Target: flavin reductase from Gluconacetobacter azotocaptans, sequence MISGDLFRRGMSRLAGAVCLITTSDAGGYHGFTASSVCSVTDDPPTLLVCMNRNVRSRETLLASKVVGVNVLAGHQHELANAFASASMTMEQRFAGGGWQPGATGAPLLAGAAVSFDCRLSESAEVGTHSVLFCEIMQVAFGAVDETLLWLDRNYHRLPLRRVQI
Starting minibinder: MPLYRFDPDALAERGEVLDERDDYTTYAVEVPDRARDERRLVHVAVDPDGVALMLAYPDPAHGADTSGLTADELAALVEDALA

A model of the two together, with the target as the first chain:
């Protein structure tokens, strides 16, 4: 069994697309930043998200069962930080972007590289995290040139298409 | 949110500039993470007077807001690192 330090050092080399994971209830919008998002299957269309049990949005997400997965454009690092901020309220987090509800009611980010409008189909508890299996109901694409990545514990911008010379 | 203030000269000397805007600058400040026996980066956005607009402890690979620290605890870690 490897140490937690070795695990974290190893995972820091695994690049991930930075996403805002969002949900809603009668009290308003909730969300947090994550790059622990993965395609699962296309039948039915399903992605997963690994959510830390200590995120403020956990109870709302599990109760509402609606999940927005908003893949950030390369310049949206301020939103990524806002949704990882200890000092910002949910109102402050959502003030920085343009938000529209999807068909499920989940908040979808205008100008994201892509937004997935999902329903939570099931979840599993693994140590400190919940693995959320999310069935994709709708997809919205933004007109963007870059995505935002998390690699080596830093933000990076990655072009969506190769520059032709 | 309580107002957090950091010395602008200490931020410029000890922090790494991540982004500069007309009305604020975002710094990365290295702090200890004693629970994990490692050092990590706090992102601090401040106005020209050093008043913090945002304190973030990004850990998106682990789906976390803050690694369990409050804003007061993060601010104290930043102050210690800038001292």
């Amino acid at each position: 069994m490897i140490s937690g330090d070795l695990f974290r050092r190893g995972m820091s080399r695994l690049a991930g697309a930075v996403c805002l994971i969002t949900t809603s209830d009668a009290g308003g919008y909730h969300g947090f930043t994550a790059s622990s998002v993965c395609s699962v299957t296309d039948d039915p269309p399903t992605l997963l998200v690994c959510m830390n049990r200590n995120v403020r949005s956990r109870e709302t997400l599990l109760a509402s069962k609606v999940v927005g997965v908003n893949v950030l454009a390369g310049h949206q690092h301020e939103l990524a930080n806002a949704f990882a901020s200890a000092s910002m309220t949910m109102e402050q987090r959502f003030a920085g972007g343009g938000w529209q509800p999807g068909a499920t009611g989940a908040p979808l980010l205008a100008g994201a590289a892509v937004s997935f409008d999902c329903r939570l189909s099931e979840s599993a508890e693994v140590g400190t995290h919940s693995v959320l299996f999310c069935e994709i109901m709708q997809v919205a694409f933004g007109a963007v040139d870059e995505t935002l990545l998390w690699l080596d514990r830093n933000y990076h911008r990655l072009p969506l298409r190769r520059v032709q010379i | 949110m309580p107002l957090y203030r950091f010395d602008p000269d200490a931020l410029a000397e000890r922090g790494e500039v991540l982004d500069e805007r007309d009305d604020y600058t975002t710094y990365a400040v290295e702090v200890p993470d004693r629970a994990r026996d490692e050092r990590r980066l706090v992102h601090v956005a401040v106005d020209p007077d050093g008043v913090a607009l945002m304190l973030a402890y990004p850990d998106p690979a682990h789906g976390a807001d803050t690694s369990g620290l409050t804003a007061d605890e993060l601010a104290a870690l930043v102050e210690d690192a800038l001292a």
Nothing here was measured in a laboratory: the structures and the effects on binding are all computed predictions.

### Pro60Leu with Ser67His

Q: Which better describes the Pro60Leu, Ser67His variant: a stronger binder than the best design so far, which is still the starting design, or a weaker one?

A: A weaker one, by a large predicted margin, so the starting design stays in place. Pro60 sits in a binder loop, against the target's Thr33, Ala34, Ser35 and Trp150, and its backbone pairs with that of Ser35. Ser67, in the same loop, has no steady partner. The model gives no reliable placement for either new side chain. Leucine is more flexible than proline, which may unsettle the loop, but the two mutations can't be separated here.

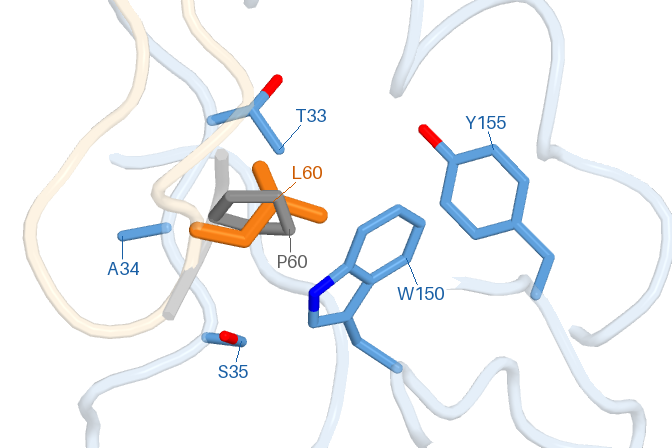
Pro60Leu, with the old side chain in gray, the new one in orange and the target's Thr33, Ala34, Ser35, Trp150 and Tyr155 in blue. Each close-up shows one of several predicted models, with close polar atoms joined by dashes; the description keeps to bonds found in a majority of the models.

### Ala56His with His62Leu

Q: Does the Ala56His, His62Leu variant gain or lose affinity for the target compared with the best design so far?

A: It is predicted to lose a great deal of affinity, and the starting design is kept. Ala56, on a binder strand, fits against the target's Asn81 and Ser85. His62, in a loop, lies against the target's Arg8, while its backbone hydrogen-bonds to His129. Where the new side chains settle is unclear. Histidine is much bulkier than alanine, so crowding at position 56 is one plausible cause, though leucine at 62 may share the blame.

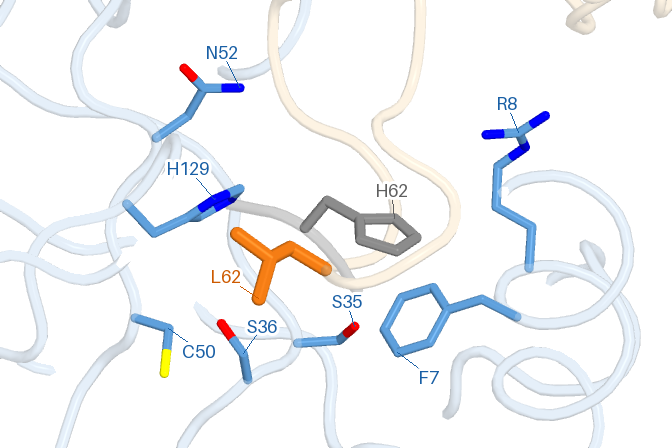
His62Leu beside the target's Phe7, Arg8, Ser35, Ser36, Cys50, Asn52 and His129.

### His43Asn with Ala61Lys

Q: Is this binder a worse binder after His43Asn and Ala61Lys than the best design so far is?

A: Yes, it is predicted to bind worse, and it is set aside. His43, on a binder strand, hydrogen-bonds to the target's Asn81 and rests against Asn81 and Tyr155. Ala61 is a loop residue whose backbone hydrogen-bonds to Ser35. The replacements' own contacts can't be read with any certainty. Asparagine is polar but lacks histidine's aromatic ring, so weaker contact with Tyr155 is a possible reason; the long, charged lysine could equally be at fault.

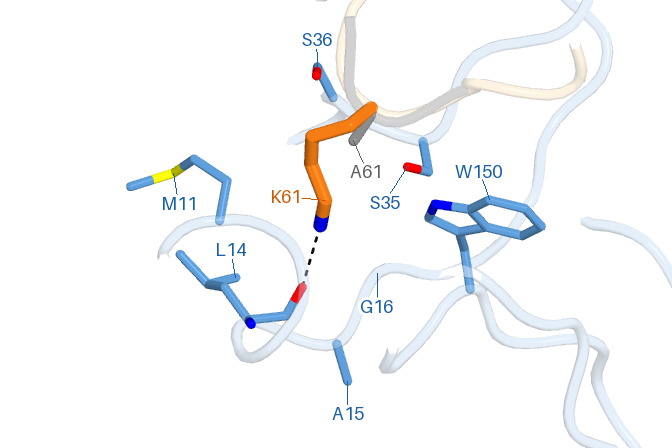
Ala61Lys near the target's Met11, Leu14, Ala15, Gly16, Ser35, Ser36 and Trp150.

### Arg21Lys with Asp65Asn

Q: Would the Arg21Lys, Asp65Asn variant bind the target better or worse than the best design so far?

A: Worse, according to the prediction, so the starting design still leads. Both positions are in binder loops. Arg21 forms a salt bridge with the target's Glu78. Asp65 forms salt bridges with Arg56 and Arg93, and its side chain also hydrogen-bonds to the backbone of Arg56. Neither new residue is placed reliably. Lysine keeps the positive charge at 21, whereas asparagine gives up the negative charge at 65. That lost charge is the likelier problem, but this pairing doesn't prove it.

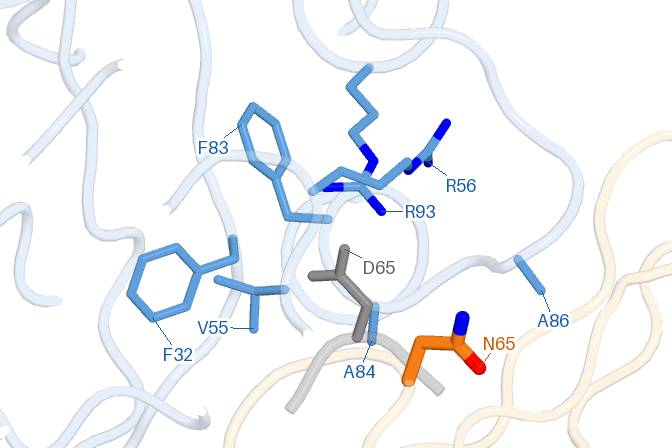
Asp65Asn among the target's Phe32, Val55, Arg56, Phe83, Ala84, Ala86 and Arg93.

### Ala64Ser with Thr66Ser

Q: True or false: the Ala64Ser, Thr66Ser variant would outperform the best design so far in binding the target.

A: True, it is predicted to outperform it, and it becomes the best design so far. Both mutations lie in the loop that follows Pro60. Ala64 rests against the target's Asn52; Ser64 makes only light contact with Thr33, Asn52, Asn54 and Val55. Position 66 keeps its contact with Ala86. Elsewhere, the binder's His62 gains contact with Met11, while Asp65 loses its hydrogen bond to the backbone of Arg56. These mixed changes don't clearly explain the gain, nor show which serine matters.

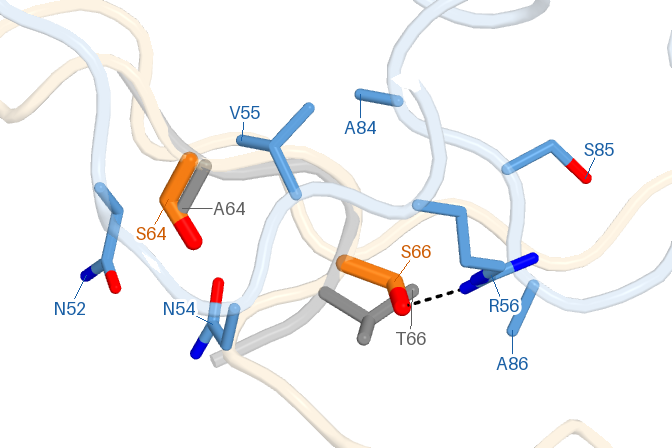
Thr66Ser and Ala64Ser facing the target's Asn52, Asn54, Val55, Arg56, Ala84, Ser85 and Ala86.

### Glu38Tyr with Ala56Tyr

Q: Which better describes the Glu38Tyr, Ala56Tyr variant: a stronger binder than the best design so far, or a weaker one?

A: A weaker one, and the predicted drop is large; the double-serine design carries on. Glu38, in a binder loop, forms a salt bridge with the target's Arg153, despite having the like-charged Asp5 nearby. Ala56 sits against Asn81 and Ser85. The model can't settle either tyrosine. Tyrosine has no negative charge with which to replace the salt bridge, a likely part of the loss, though a bulky ring at 56 may add to it.

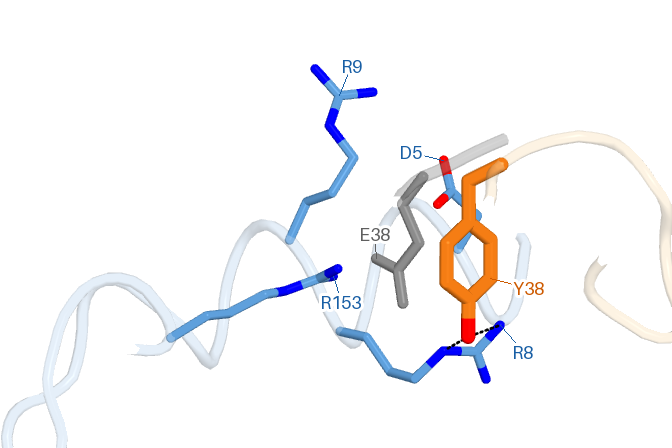
Glu38Tyr near the target's Asp5, Arg8, Arg9 and Arg153.

### Pro60Leu with Ser67His, on the new background

Q: Does the best design so far gain or lose affinity when it takes on Pro60Leu and Ser67His?

A: It loses affinity, again by a wide predicted margin, and the double-serine design is retained. Pro60 still rests against the target's Thr33, Ala34, Ser35 and Trp150, and its backbone now hydrogen-bonds with both Ser35 and Ser36. Ser67 only grazes Asn54. The new side chains remain unresolved. As before, swapping rigid proline for flexible leucine may disturb the loop, but the pairing leaves the cause open.

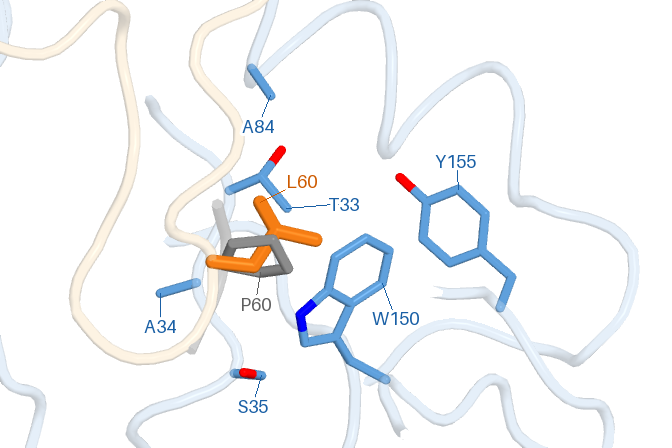
Pro60Leu beside the target's Thr33, Ala34, Ser35, Ala84, Trp150 and Tyr155.

### Gly63Ser with Ser66Ala

Q: Is this binder a worse binder after Gly63Ser and Ser66Ala than the best design so far is?

A: Yes, it is predicted to bind worse, and it isn't carried forward. Gly63 pairs backbone to backbone with the target's Asn52. Ser63 has only faint contacts, with Phe32, Thr33, Ala34, Asn52 and Val55. At 66, contact with Ala86 gives way to a backbone hydrogen bond to Asn54. The binder also loses Glu38's salt bridge with Arg153, Tyr57's backbone pairing with Ala84 and His62's contact with Phe7. These losses fit the weaker prediction, without assigning it to either mutation.

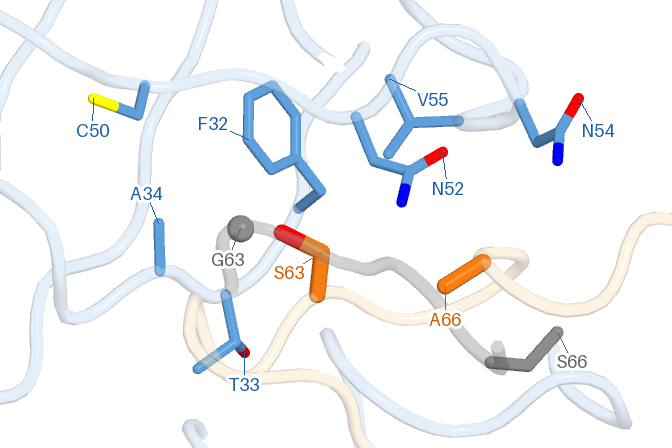
Gly63Ser and Ser66Ala near the target's Phe32, Thr33, Ala34, Cys50, Asn52, Asn54 and Val55.

### Glu38Ala with Leu74Tyr

Q: Would the Glu38Ala, Leu74Tyr variant bind the target better or worse than the best design so far?

A: Far worse, the model predicts, so the best design is unchanged. Glu38 holds its salt bridge with the target's Arg153. Leu74, on a binder helix, has only marginal contact with Ala86. The variant's contacts are too uncertain to interpret. Alanine can't form a salt bridge, which probably contributes, but the larger tyrosine at 74 came along too.

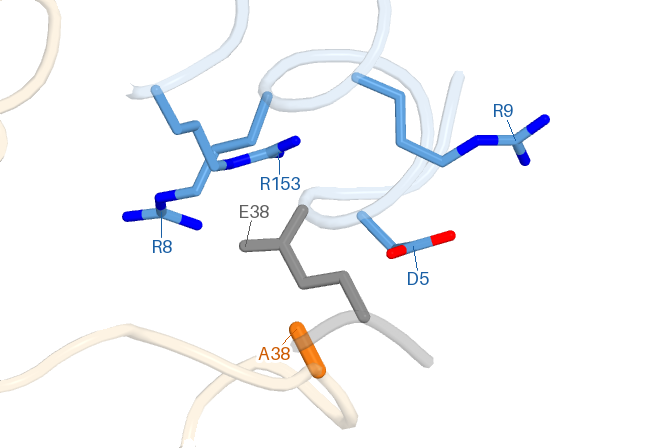
Glu38Ala, laid onto the earlier design's pose, with the target's Asp5, Arg8, Arg9 and Arg153.

### Arg36Lys with Leu41Val

Q: True or false: the Arg36Lys, Leu41Val variant would outperform the best design so far in binding the target.

A: False, it is predicted to underperform badly, and it is dropped. Arg36, in a binder loop, lies against the target's Arg8 even though both are positively charged. Leu41, on a strand, lightly touches Arg153 and Asn154. No dependable contacts emerge for the replacements. Lysine keeps the charge and valine stays hydrophobic, so the known contacts don't explain so large a drop.

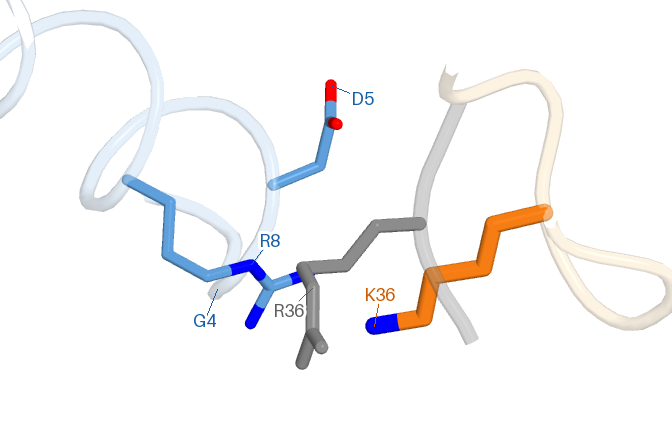
Arg36Lys near the target's Gly4, Asp5 and Arg8.

### Asp37Ser with Leu69Glu

Q: Which better describes the Asp37Ser, Leu69Glu variant: a stronger binder than the best design so far, or a weaker one?

A: A weaker one, by a large predicted margin; the double-serine design stays. Asp37, a loop residue, hydrogen-bonds through its backbone to the target's Asp5, and Ser37 keeps only slight contact there. Position 69, also in a loop, grazes Ala86 before and after. Further off, Tyr57 loses its backbone pairing with Ala84, His62 its contact with Met11 and Ser66 its contact with Ala86. Exchanging hydrophobic leucine for charged glutamate may disturb this region, though that is only an inference.

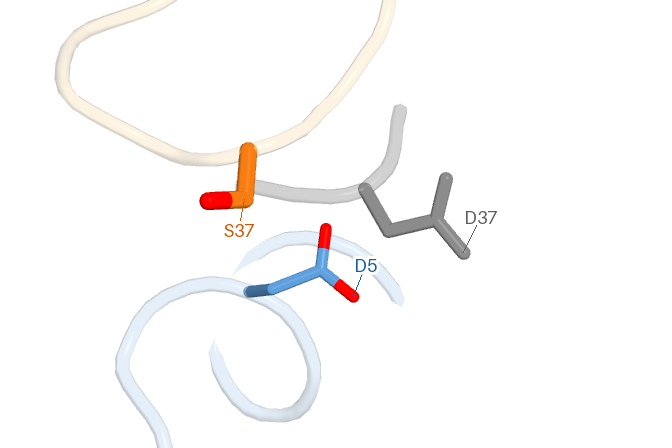
Asp37Ser next to the target's Asp5.

### Arg36His with Asp65Gln

Q: Does the Arg36His, Asp65Gln variant gain or lose affinity for the target compared with the best design so far?

A: It is predicted to lose affinity heavily, and it goes no further. Arg36 lies against the target's Arg8. Asp65 rests against Phe32 and Val55 and forms salt bridges with Arg56 and Arg93. The new side chains have no trustworthy positions. Glutamine, like asparagine before it, lacks the negative charge that faces those two arginines. That may well matter, but the change at 36 prevents a clean verdict.

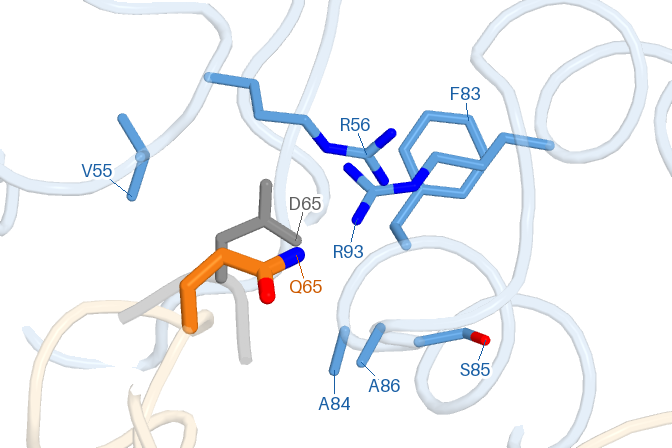
Asp65Gln among the target's Val55, Arg56, Phe83, Ala84, Ser85, Ala86 and Arg93.

### Arg21His with Ser67His

Q: Is this binder a worse binder after Arg21His and Ser67His than the best design so far is?

A: No, it is predicted to bind better, and it becomes the best design so far. Arg21's salt bridge with the target's Glu78 is replaced by a hydrogen bond from His21. His67 touches Arg8 and Asn54 only lightly. Binder residue Asp19 gains contact with His77 and Glu78, and Glu38 with Arg9. Against that, Ala56 loses contact with Asn81, Pro60 with Thr33, and Tyr57 its backbone pairing with Ala84. The new contacts may help, but the balance doesn't fully account for the gain.

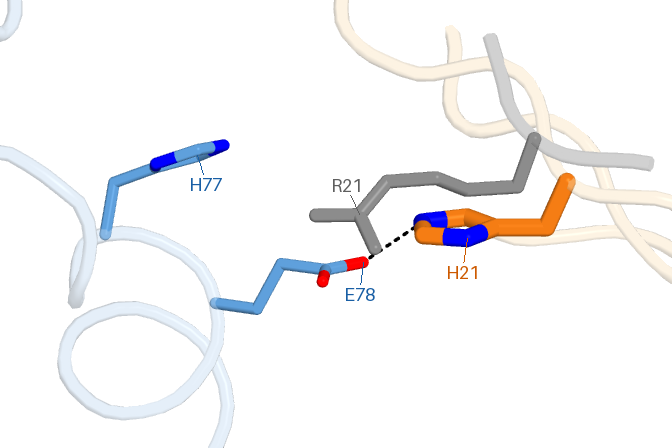
Arg21His facing the target's His77 and Glu78.

### Pro58Tyr with Ser66Lys

Q: Would the Pro58Tyr, Ser66Lys variant bind the target better or worse than the best design so far?

A: Far worse, by prediction, so the double-histidine design remains the best. Pro58, in a binder loop, rests against the target's Trp150. Ser66 now pairs with Ala84 through its backbone, and its side chain hydrogen-bonds to Ala84's backbone as well. Neither replacement can be positioned with confidence. Both are much larger than what they replace, so crowding is a reasonable guess, at one site or both.

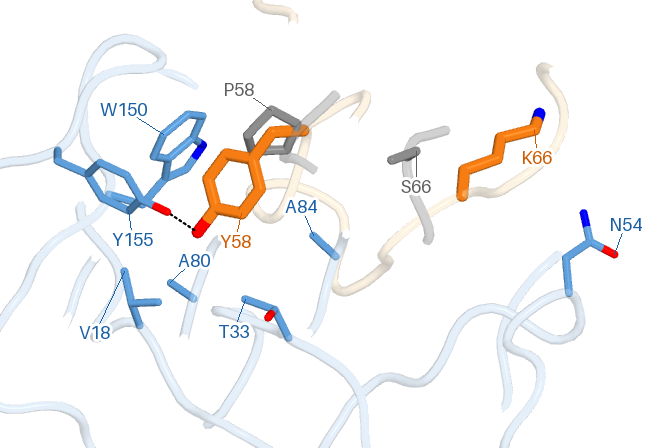
Pro58Tyr and Ser66Lys near the target's Val18, Thr33, Asn54, Ala80, Ala84, Trp150 and Tyr155.

### Asp65Glu with Leu74Lys

Q: True or false: the Asp65Glu, Leu74Lys variant would outperform the best design so far in binding the target.

A: False, it is predicted to fall far short, and it is rejected. Asp65 has its salt bridges with the target's Arg56 and Arg93, plus a side-chain hydrogen bond to Arg56's backbone. Leu74 brushes Ala86. The replacements' contacts stay undefined. Glutamate keeps the charge but is longer, so the site may be sensitive to size as well as charge. Lysine at 74, charged where leucine is hydrophobic, is an equally open suspect.

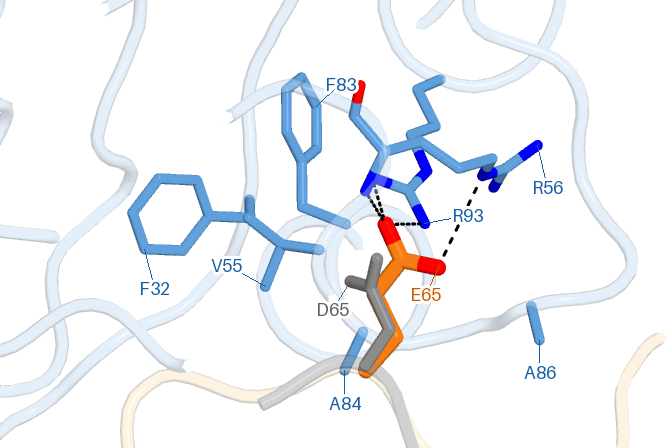
Asp65Glu among the target's Phe32, Val55, Arg56, Phe83, Ala84, Ala86 and Arg93.

### Met1Arg with Asp19Asn

Q: Which better describes the Met1Arg, Asp19Asn variant: a stronger binder than the best design so far, or a weaker one?

A: A weaker one, the model predicts, and the double-histidine design is kept. Met1, at the binder's start, lies against the target's Thr89, and Arg1 only skims it. On the first strand, Asp19 hydrogen-bonds to His77 but sits near the like-charged Glu78. Asn19 hydrogen-bonds to Glu78 instead. Removing the charge should ease repulsion, yet the lost His77 bond and weaker Thr89 contact may cost more. His62 also loses contact with Met11.

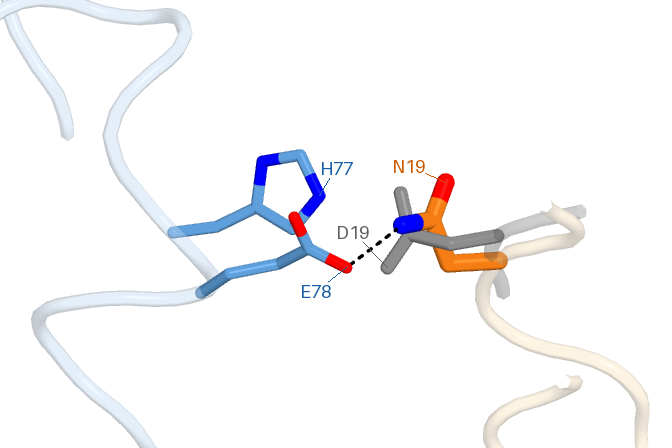
Asp19Asn beside the target's His77 and Glu78.

### What this target wants

The overall best is the double-histidine design, carrying Arg21His, Ala64Ser, Thr66Ser and Ser67His. It is predicted to bind far better than the starting design.

Final design: MPLYRFDPDALAERGEVLDEHDDYTTYAVEVPDRARDERRLVHVAVDPDGVALMLAYPDPAHGSDSHGLTADELAALVEDALA

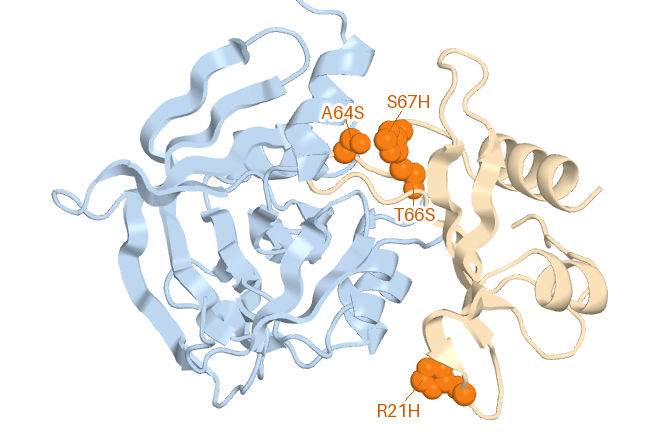
The whole final complex, with the target in pale blue, the binder in pale orange and the side chains changed from the start as orange spheres.

The predictions favor a binder that keeps acidic side chains opposite the target's arginines: Asp65 for Arg56 and Arg93, and Glu38 for Arg9 and Arg153. Every change tried at either position came out worse, even Asp65Glu, though always alongside a second mutation.

They also favor compact residues where the loop and strand meet the target: Pro58 and Pro60 by Trp150, Ala56 by Ser85, Gly63 by Asn52 and a small serine at 66 by Ala84. Large side chains at 56, 58 and 66 are best avoided. Leucine at 60 lost twice beside His67, which a winning design later accommodated, so suspicion falls on the leucine.

Polar partners suit the far edge: His43 for Asn81, Asp19 for His77, and His21 for Glu78. Position 21 accepts histidine, while lysine was tried only beside a doubtful change at 65. Arg36 and Leu74 are also safest left alone, though their contacts don't say why.